# A helical minibinder against an Erythrobacter TonB-domain protein

The target is a TonB C-terminal domain-containing protein from an unclassified Erythrobacter. The sequence shown may cover just one domain.

Target sequence: MNRLLALSAATAALTLTPAALAKTDGDETGAQVAATATGEATPVRLKEWTGDWELMKTSRRMRVWRSHLAYKLTVDAAGEVTGCEITEQFRMRRVSDRLCDVLSAHHMFEPAHDASGTPVEGSYVSRISYMDVRDRLEAD

Starting binder, 84 residues: NDLFDLLSPAQQRQYRRQLQQAIGAGDRRQIARVMINALSDALSELERMLDDPDISPAERREAERLYREANRQMRGLWGQYRGR

A model of the two together, with the target as the first chain:
């Protein structure tokens, strides 16, 4: 329940303070499964992001020139994105809505699990660096 | 310049320090990254100001001018950015 882990995880994922906070790094498929089986709650886990090209294209079409995109996704017990919020807002709501469409379509998740191993709704809070996106696209 | 002045004193110190380090290292990509990051924060501040219902008409006109200028500079910087 530490405030600094709440910023990176869904509010439901860390009601207690387990030793393994904010698991976006060190997420290994086998370790994640084992943690779920041992009665430890697990946060939403990103399995894959496939949106580099579409994000860059959409952002430039809408004249978005920021260095990053900060956002929050709501992920249901089935692992599906059911909500999106741009947390550093754009003035025009249409920009945020179109960027949320891209974010929602291109993240694949494993849902959060409670201490019993039951899938639950959670949040995924993150940011994307447009410079990193550009670098990945130029590498191939 | 007017865009840098939109940043908080802490942001100004941070970006000034980062820029000095990149210049000293002769790292042109890092110089561009610092400039893009600083202008991105300036754009965010301008968007906050323009969304403020209490902004005066004179303040709105100046913020809109700066917003256009920041976008123009940012487009130029991104056009020259080479990645990594």
């Amino acid at each position: 329940m530490n405030r600094l882990l709440a910023l990176s995880a869904a509010t439901a994922a860390l009601t207690l303070t387990p030793a393994a906070l904010a698991k976006t790094d060190g997420d290994e498929t086998g370790a994640q499964v084992a943690a779920t089986a041992t009665g430890e709650a697990t946060p939403v886990r990103l399995k894959e992001w496939t949106g580099d090209w579409e994000l860059m294209k959409t952002s430039r079409r809408m004249r978005v020139w920021r260095s990053h995109l900060a956002y929050k996704l709501t992920v249901d017990a089935a692992g599906e994105v059911t909500g999106c919020e741009i947390t550093e807002q754009f003035r025009m709501r249409r920009v945020s809505d179109r960027l949320c469409d891209v974010l929602s379509a291109h993240h694949m998740f494993e849902p959060a699990h409670d201490a019993s191993g039951t899938p639950v709704e959670g949040s995924y809070v993150s940011r994307i660096s447009y410079m990193d996106v550009r670098d990945r696209l130029e590498a191939d | 310049n007017d865009l840098f002045d939109l940043l908080s004193p802490a942001q100004q110190r941070q970006y000034r320090r980062q820029l000095q380090q990149a210049i000293g290292a002769g790292d042109r990509r890092q110089i561009a990254r610092v400039m893009i990051n600083a202008l991105s924060d300036a754009l965010s501040e301008l968007e906050r100001m323009l969304d403020d219902p209490d902004i005066s008409p004179a303040e709105r006109r100046e913020a809109e001018r700066l917003y256009r200028e920041a976008n123009r500079q940012m487009r130029g910087l991104w056009g020259q950015y080479r990645g990594r």

The site on the target includes a loop carrying Trp65, Arg66 and Ser67, another running through Glu88, Gln89, Phe90 and Arg91, and a helical patch with Tyr130, Met131, Arg134 and Asp135. The binder meets them with its second and third helices.

All structures here are predictions, and every binding outcome is inferred from them without any measurement. Each trial makes one change to the running best and is compared with it.

## The Arg91 loop and the binder's periphery

The first trial changes tyrosine 67 to phenylalanine in the binder's third helix, where the tyrosine has no consistent contact with the target. This is expected to enhance affinity, and the variant becomes the running best. Phe67 only grazes target Arg91, but the binder shifts and its Trp78 now rests against target Arg134. The benefit may come indirectly, through that repositioning.

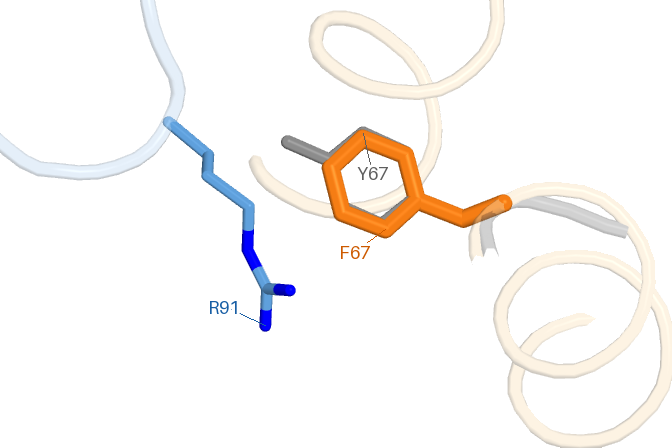
Tyrosine 67 to phenylalanine near target Arg91, with the old binder laid onto the new pose, the old side chain gray, the new one orange and the target blue. Here and below, any dashes link polar atoms that lie close in one sampled model; only those that persist from model to model count as bonds in the text.

Next, aspartate 5 to tryptophan alters a binder loop residue that has no regular partner on the target. The change is expected to reduce affinity, so Asp5 stays. The variant cannot be placed reliably on the target, which leaves no contacts to explain the result.

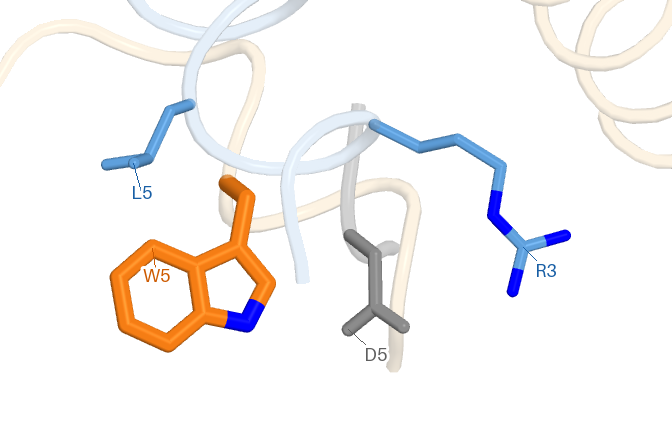
Aspartate 5 to tryptophan, shown with target Arg3 and Leu5.

In the binder's second helix, aspartate 51 to asparagine replaces a residue that brushes target Gln89. It is expected to enhance affinity greatly and is carried forward. The binder shifts again, and Asn51 hydrogen-bonds to the backbone of target Phe90. An amide can donate a hydrogen bond where a carboxylate cannot, and shedding a negative charge may also help near target Glu88.

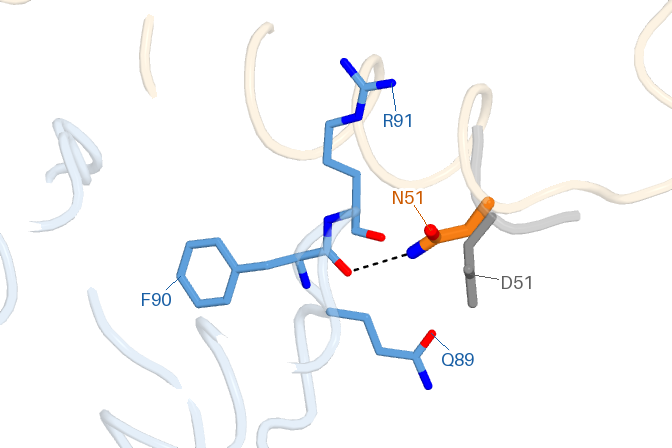
Aspartate 51 to asparagine beside target Gln89, Phe90 and Arg91.

## Around Trp65, Arg66 and Ser67

Tryptophan 78 to tyrosine changes a binder residue that lies against target Arg60, Trp65, Tyr130, Met131 and Arg134. It also hydrogen-bonds to the Trp65 backbone and, through its own backbone, to Arg134. The swap is expected to reduce affinity, and Trp78 is kept. Tyr78 bonds to the backbone of target Arg66 but retains only Trp65 as a packing partner, while binder Asn37 and Asn51 lose their hydrogen bonds to target Ser67 and Phe90. The smaller ring probably cannot span loop and helix as the indole does.

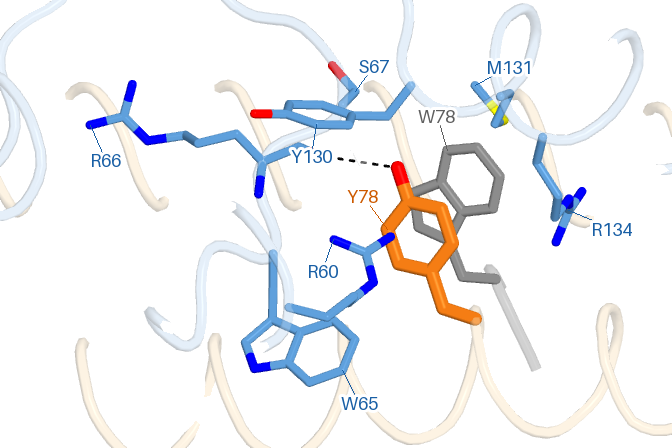
Tryptophan 78 to tyrosine among target residues including Trp65, Arg66, Tyr130, Met131 and Arg134.

Binder Ser44 makes only glancing contact with target Arg66 and Glu88. Changing serine 44 to leucine is expected to enhance affinity, and the leucine joins the running best. It fits against both target residues, and binder Met74 gains contact with Arg66. Although charged at their tips, arginine and glutamate have hydrocarbon stems, which the longer, nonpolar leucine probably covers.

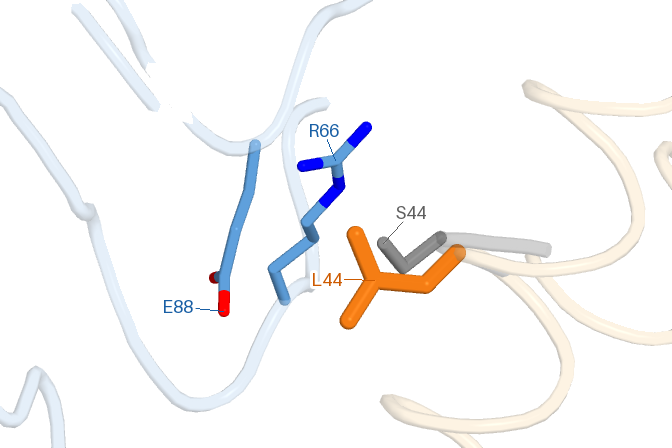
Serine 44 to leucine with target Arg66 and Glu88.

Isoleucine 36 to threonine alters a binder residue that, in the running best, lightly touches target Ser67 and Met131. This is expected to reduce affinity sharply, and Ile36 remains. Thr36 touches the same pair just as lightly, and binder Arg33 gains a salt bridge to target Asp132, so the contacts do not explain the loss. Isoleucine may support the binder's own fold.

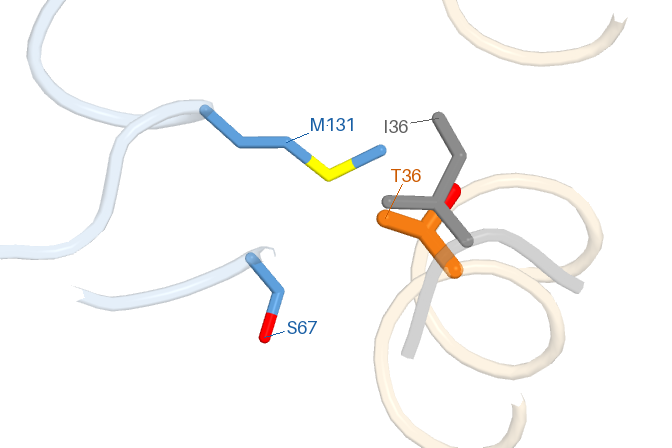
Isoleucine 36 to threonine near target Ser67 and Met131.

## Across the two target loops

Binder Glu47 links the loops: it forms a salt bridge with target Arg66, leans on Phe90 and hydrogen-bonds to the Arg91 backbone. The trial of glutamate 47 to phenylalanine is expected to reduce affinity greatly, and the change is dropped. No dependable bound arrangement emerges. A phenyl ring can make neither polar interaction, which is the likely cause.

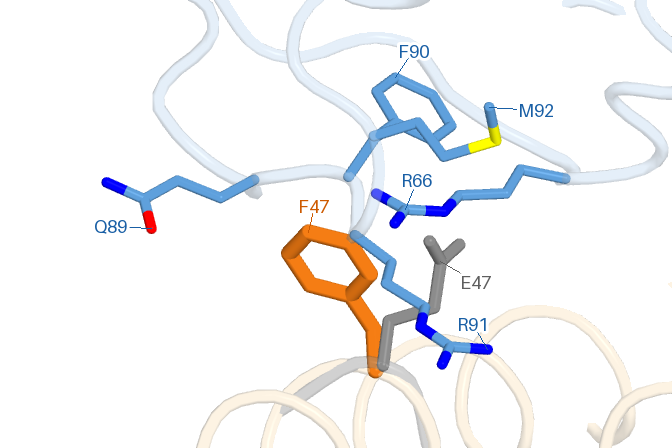
Glutamate 47 to phenylalanine, laid onto the earlier pose, with target Arg66 and Gln89 through Met92.

One helical turn along the binder, leucine 50 to aspartate replaces a side chain resting against target Arg91. The expected effect is a large reduction in affinity, so Leu50 stays. The variant's placement is uncertain. Aspartate could in principle pair with arginine, but it removes nonpolar surface and suits a helix less well, and either cost might dominate.

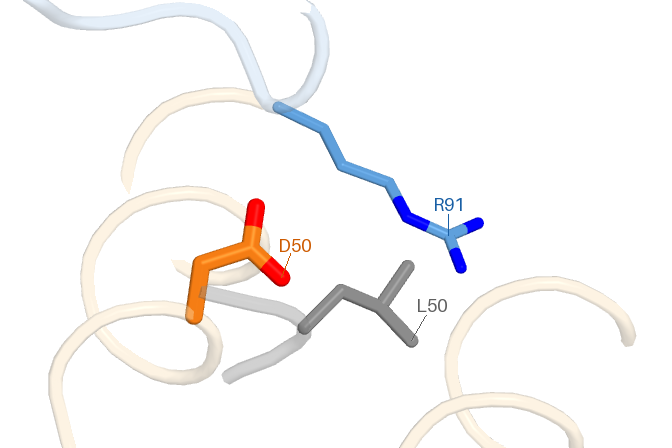
Leucine 50 to aspartate, laid onto the earlier pose beside target Arg91.

Binder Asn37 now just skims target Ser67, His68 and Met131. With asparagine 37 to threonine, predicted affinity is about the same, and the running best stands. Thr37 skims Ser67 and Met131, while binder Arg33 gains a salt bridge to target Asp132. Such light contacts at position 37 probably contribute little with either side chain.

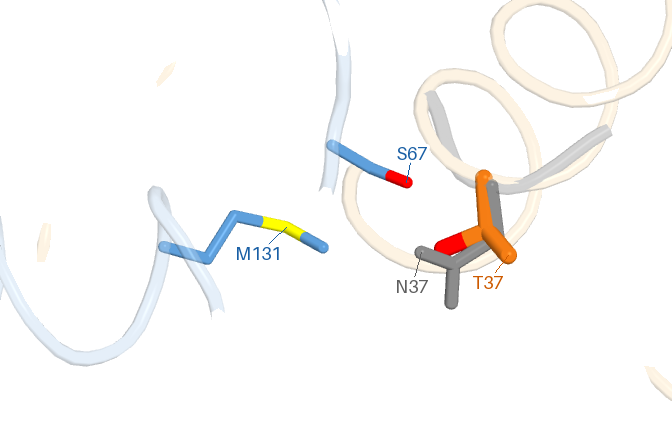
Asparagine 37 to threonine near target Ser67 and Met131, with the old binder laid onto the new pose.

Glutamate 47 to aspartate shortens the binder side chain that joins target Arg66, Phe90 and the Arg91 backbone. Affinity is expected to hold roughly steady, and Glu47 is retained. Asp47 reproduces these interactions, and binder Leu43 comes against target Trp65. Set beside the phenylalanine trial, this suggests that the carboxylate matters more than its exact reach.

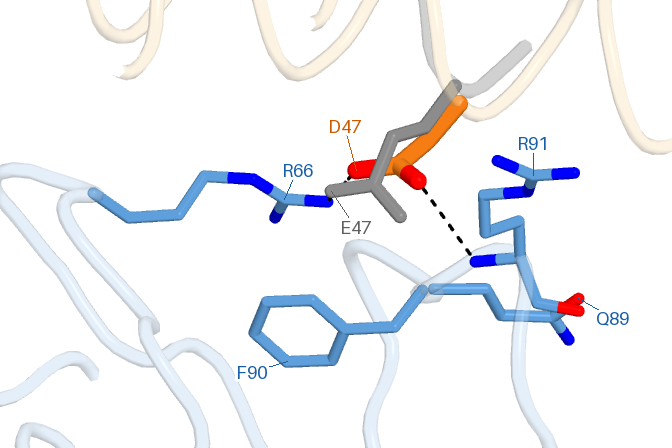
Glutamate 47 to aspartate with target Arg66, Gln89, Phe90 and Arg91.

The binder's Arg60 sits near target Arg91, placing two positive charges together. Changing arginine 60 to glutamate is expected to leave affinity essentially unchanged, and it is not adopted. Glu60 finds no lasting partner, though binder Glu47 adds contact with Arg91. The original repulsion is probably mild, perhaps screened by water.

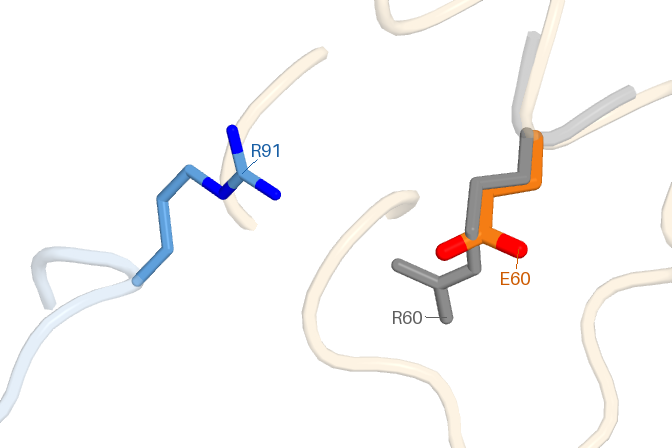
Arginine 60 to glutamate in the binder, near target Arg91.

## The helical patch around Met131 and Asp135

Tyrosine 81 to isoleucine replaces a binder ring that lies along target Met131 and Arg134 and hydrogen-bonds to Asp135. It is expected to reduce affinity, so Tyr81 remains. Ile81 still meets Met131 and bonds to Arg134 through its own backbone, and binder Glu47 adds contact with target Arg91. These apparently do not make up for losing the ring's contact with Arg134 and the bond to Asp135.

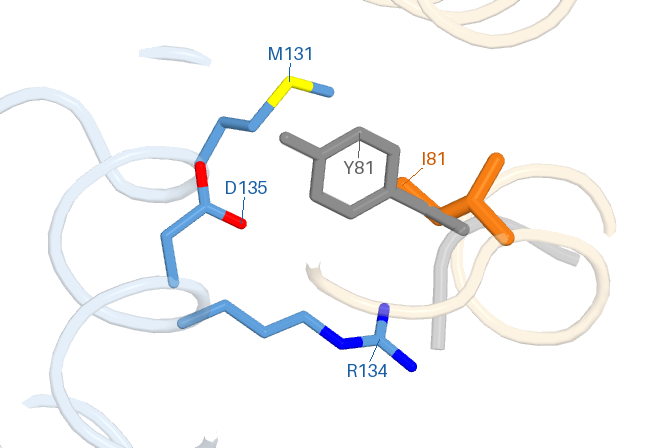
Tyrosine 81 to isoleucine with target Met131, Arg134 and Asp135.

Target Asp135 also forms a salt bridge with binder Arg29. Arginine 29 to leucine is expected to make little difference to affinity, and the arginine is kept. Leu29 has no persistent target contact, and binder Met74 loses touch with target Arg66. The bridge seems dispensable, as exposed ion pairs often are.

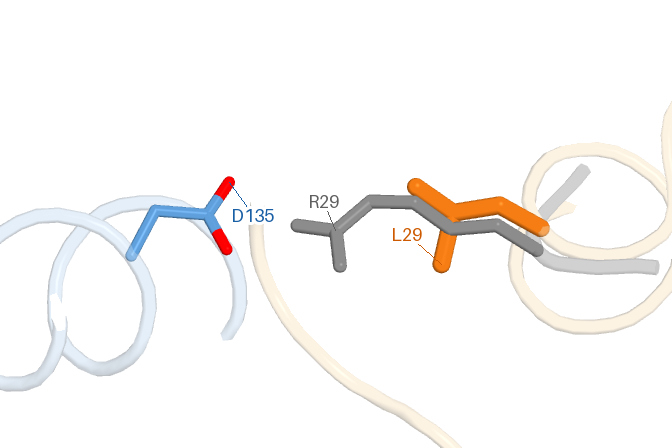
Arginine 29 to leucine near target Asp135.

## The side chains of Trp65 and Arg66

Arginine 75 to tyrosine changes a binder residue that sits against target Trp65. No appreciable change in affinity is expected, and Arg75 stays. Tyr75 meets the same tryptophan, suggesting that an arginine and an aromatic ring offer it comparable surfaces.

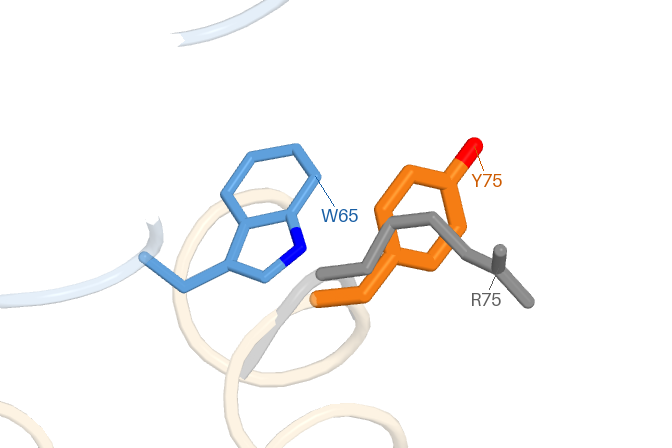
Arginine 75 to tyrosine beside target Trp65.

Leucine 44 to aspartate revisits the binder position that fits against target Arg66 and Glu88. This is expected to reduce affinity steeply, and Leu44 is retained. Asp44 forms a salt bridge with Arg66 but lies close to the negative Glu88. Elsewhere, target Arg91 gains contact with binder Glu47 and is no longer near binder Arg60. Repulsion from Glu88 and lost nonpolar contact probably outweigh these gains, consistent with leucine's predicted advantage over serine.

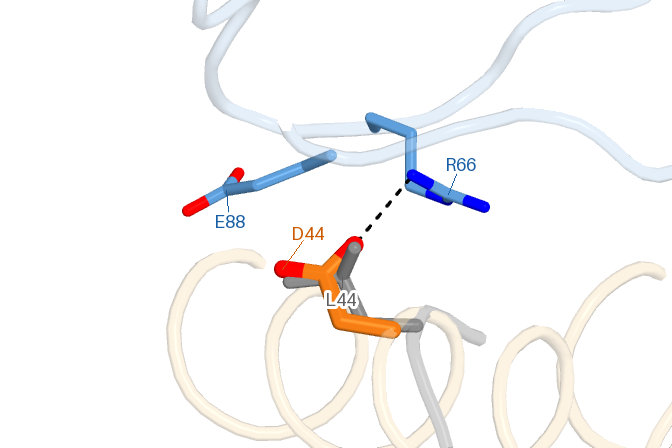
Leucine 44 to aspartate with target Arg66 and Glu88.

Binder Met74 contacts target Trp65 and Arg66. After the change of methionine 74 to isoleucine, expected affinity is much the same, and the running best keeps methionine. Ile74 reaches only Trp65, binder Asn71 loses its contact with that ring, and binder Glu47 adds one with target Arg91. The differences may be minor or may cancel.

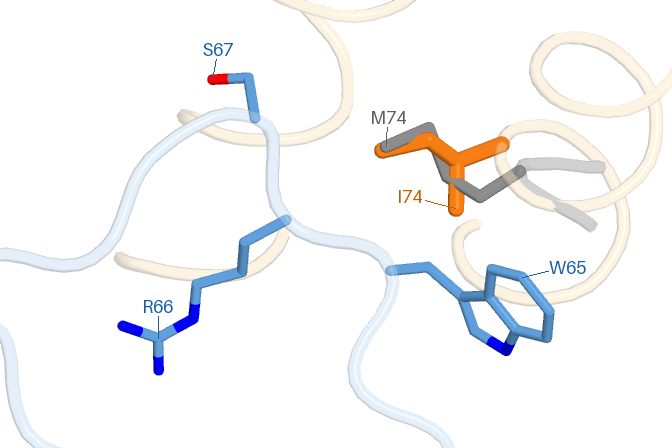
Methionine 74 to isoleucine near target Trp65, Arg66 and Ser67.

## The whole interface

The best design overall carries tyrosine 67 to phenylalanine, aspartate 51 to asparagine and serine 44 to leucine. Together they are expected to enhance affinity greatly over the starting binder, and the interface is predicted with confidence.

Final binder: NDLFDLLSPAQQRQYRRQLQQAIGAGDRRQIARVMINALSDALLELERMLNDPDISPAERREAERLFREANRQMRGLWGQYRGR

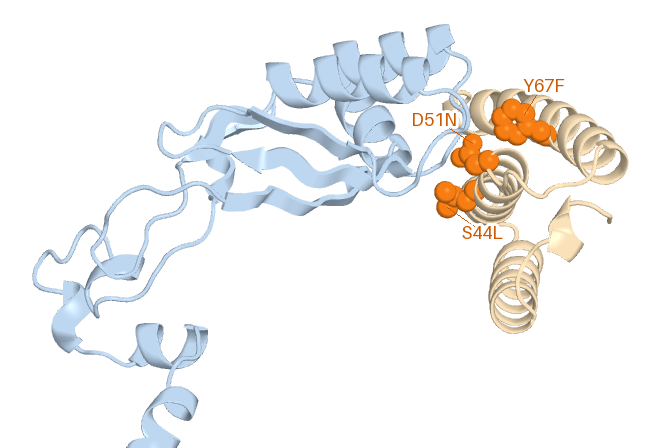
The final complex, with the target pale blue, the binder pale orange and the side chains that differ from the start as orange spheres.

On the binder's second helix, the predictions favor a carboxylate at position 47, either glutamate or aspartate, to link target Arg66 with the Arg91 backbone. They favor leucines on both sides of it, at 44 against target Arg66 and Glu88 and at 50 against Arg91. Neutral asparagine is strongly preferred to aspartate at 51, although its hydrogen bond is not a steady feature of the final model. Binder Ser40 hydrogen-bonds to target Ser67 but remains untested.

On the third helix, the predictions favor large aromatic side chains: Trp78 to span target Trp65 and the helical patch, and Tyr81 to cover Met131 and Arg134 while bonding to Asp135. Phenylalanine is preferred to tyrosine at binder position 67. Binder positions 29, 37, 60, 74 and 75 each tolerate the one alternative tried.

The predictions argue against phenylalanine at binder position 47, smaller side chains at 78 or 81, threonine at 36, tryptophan at 5, and aspartate at 44 or 50. This site is rich in arginine, yet a nearby arginine does not by itself call for an acid: at 44 and 50, the modelled interface does better with a nonpolar side chain.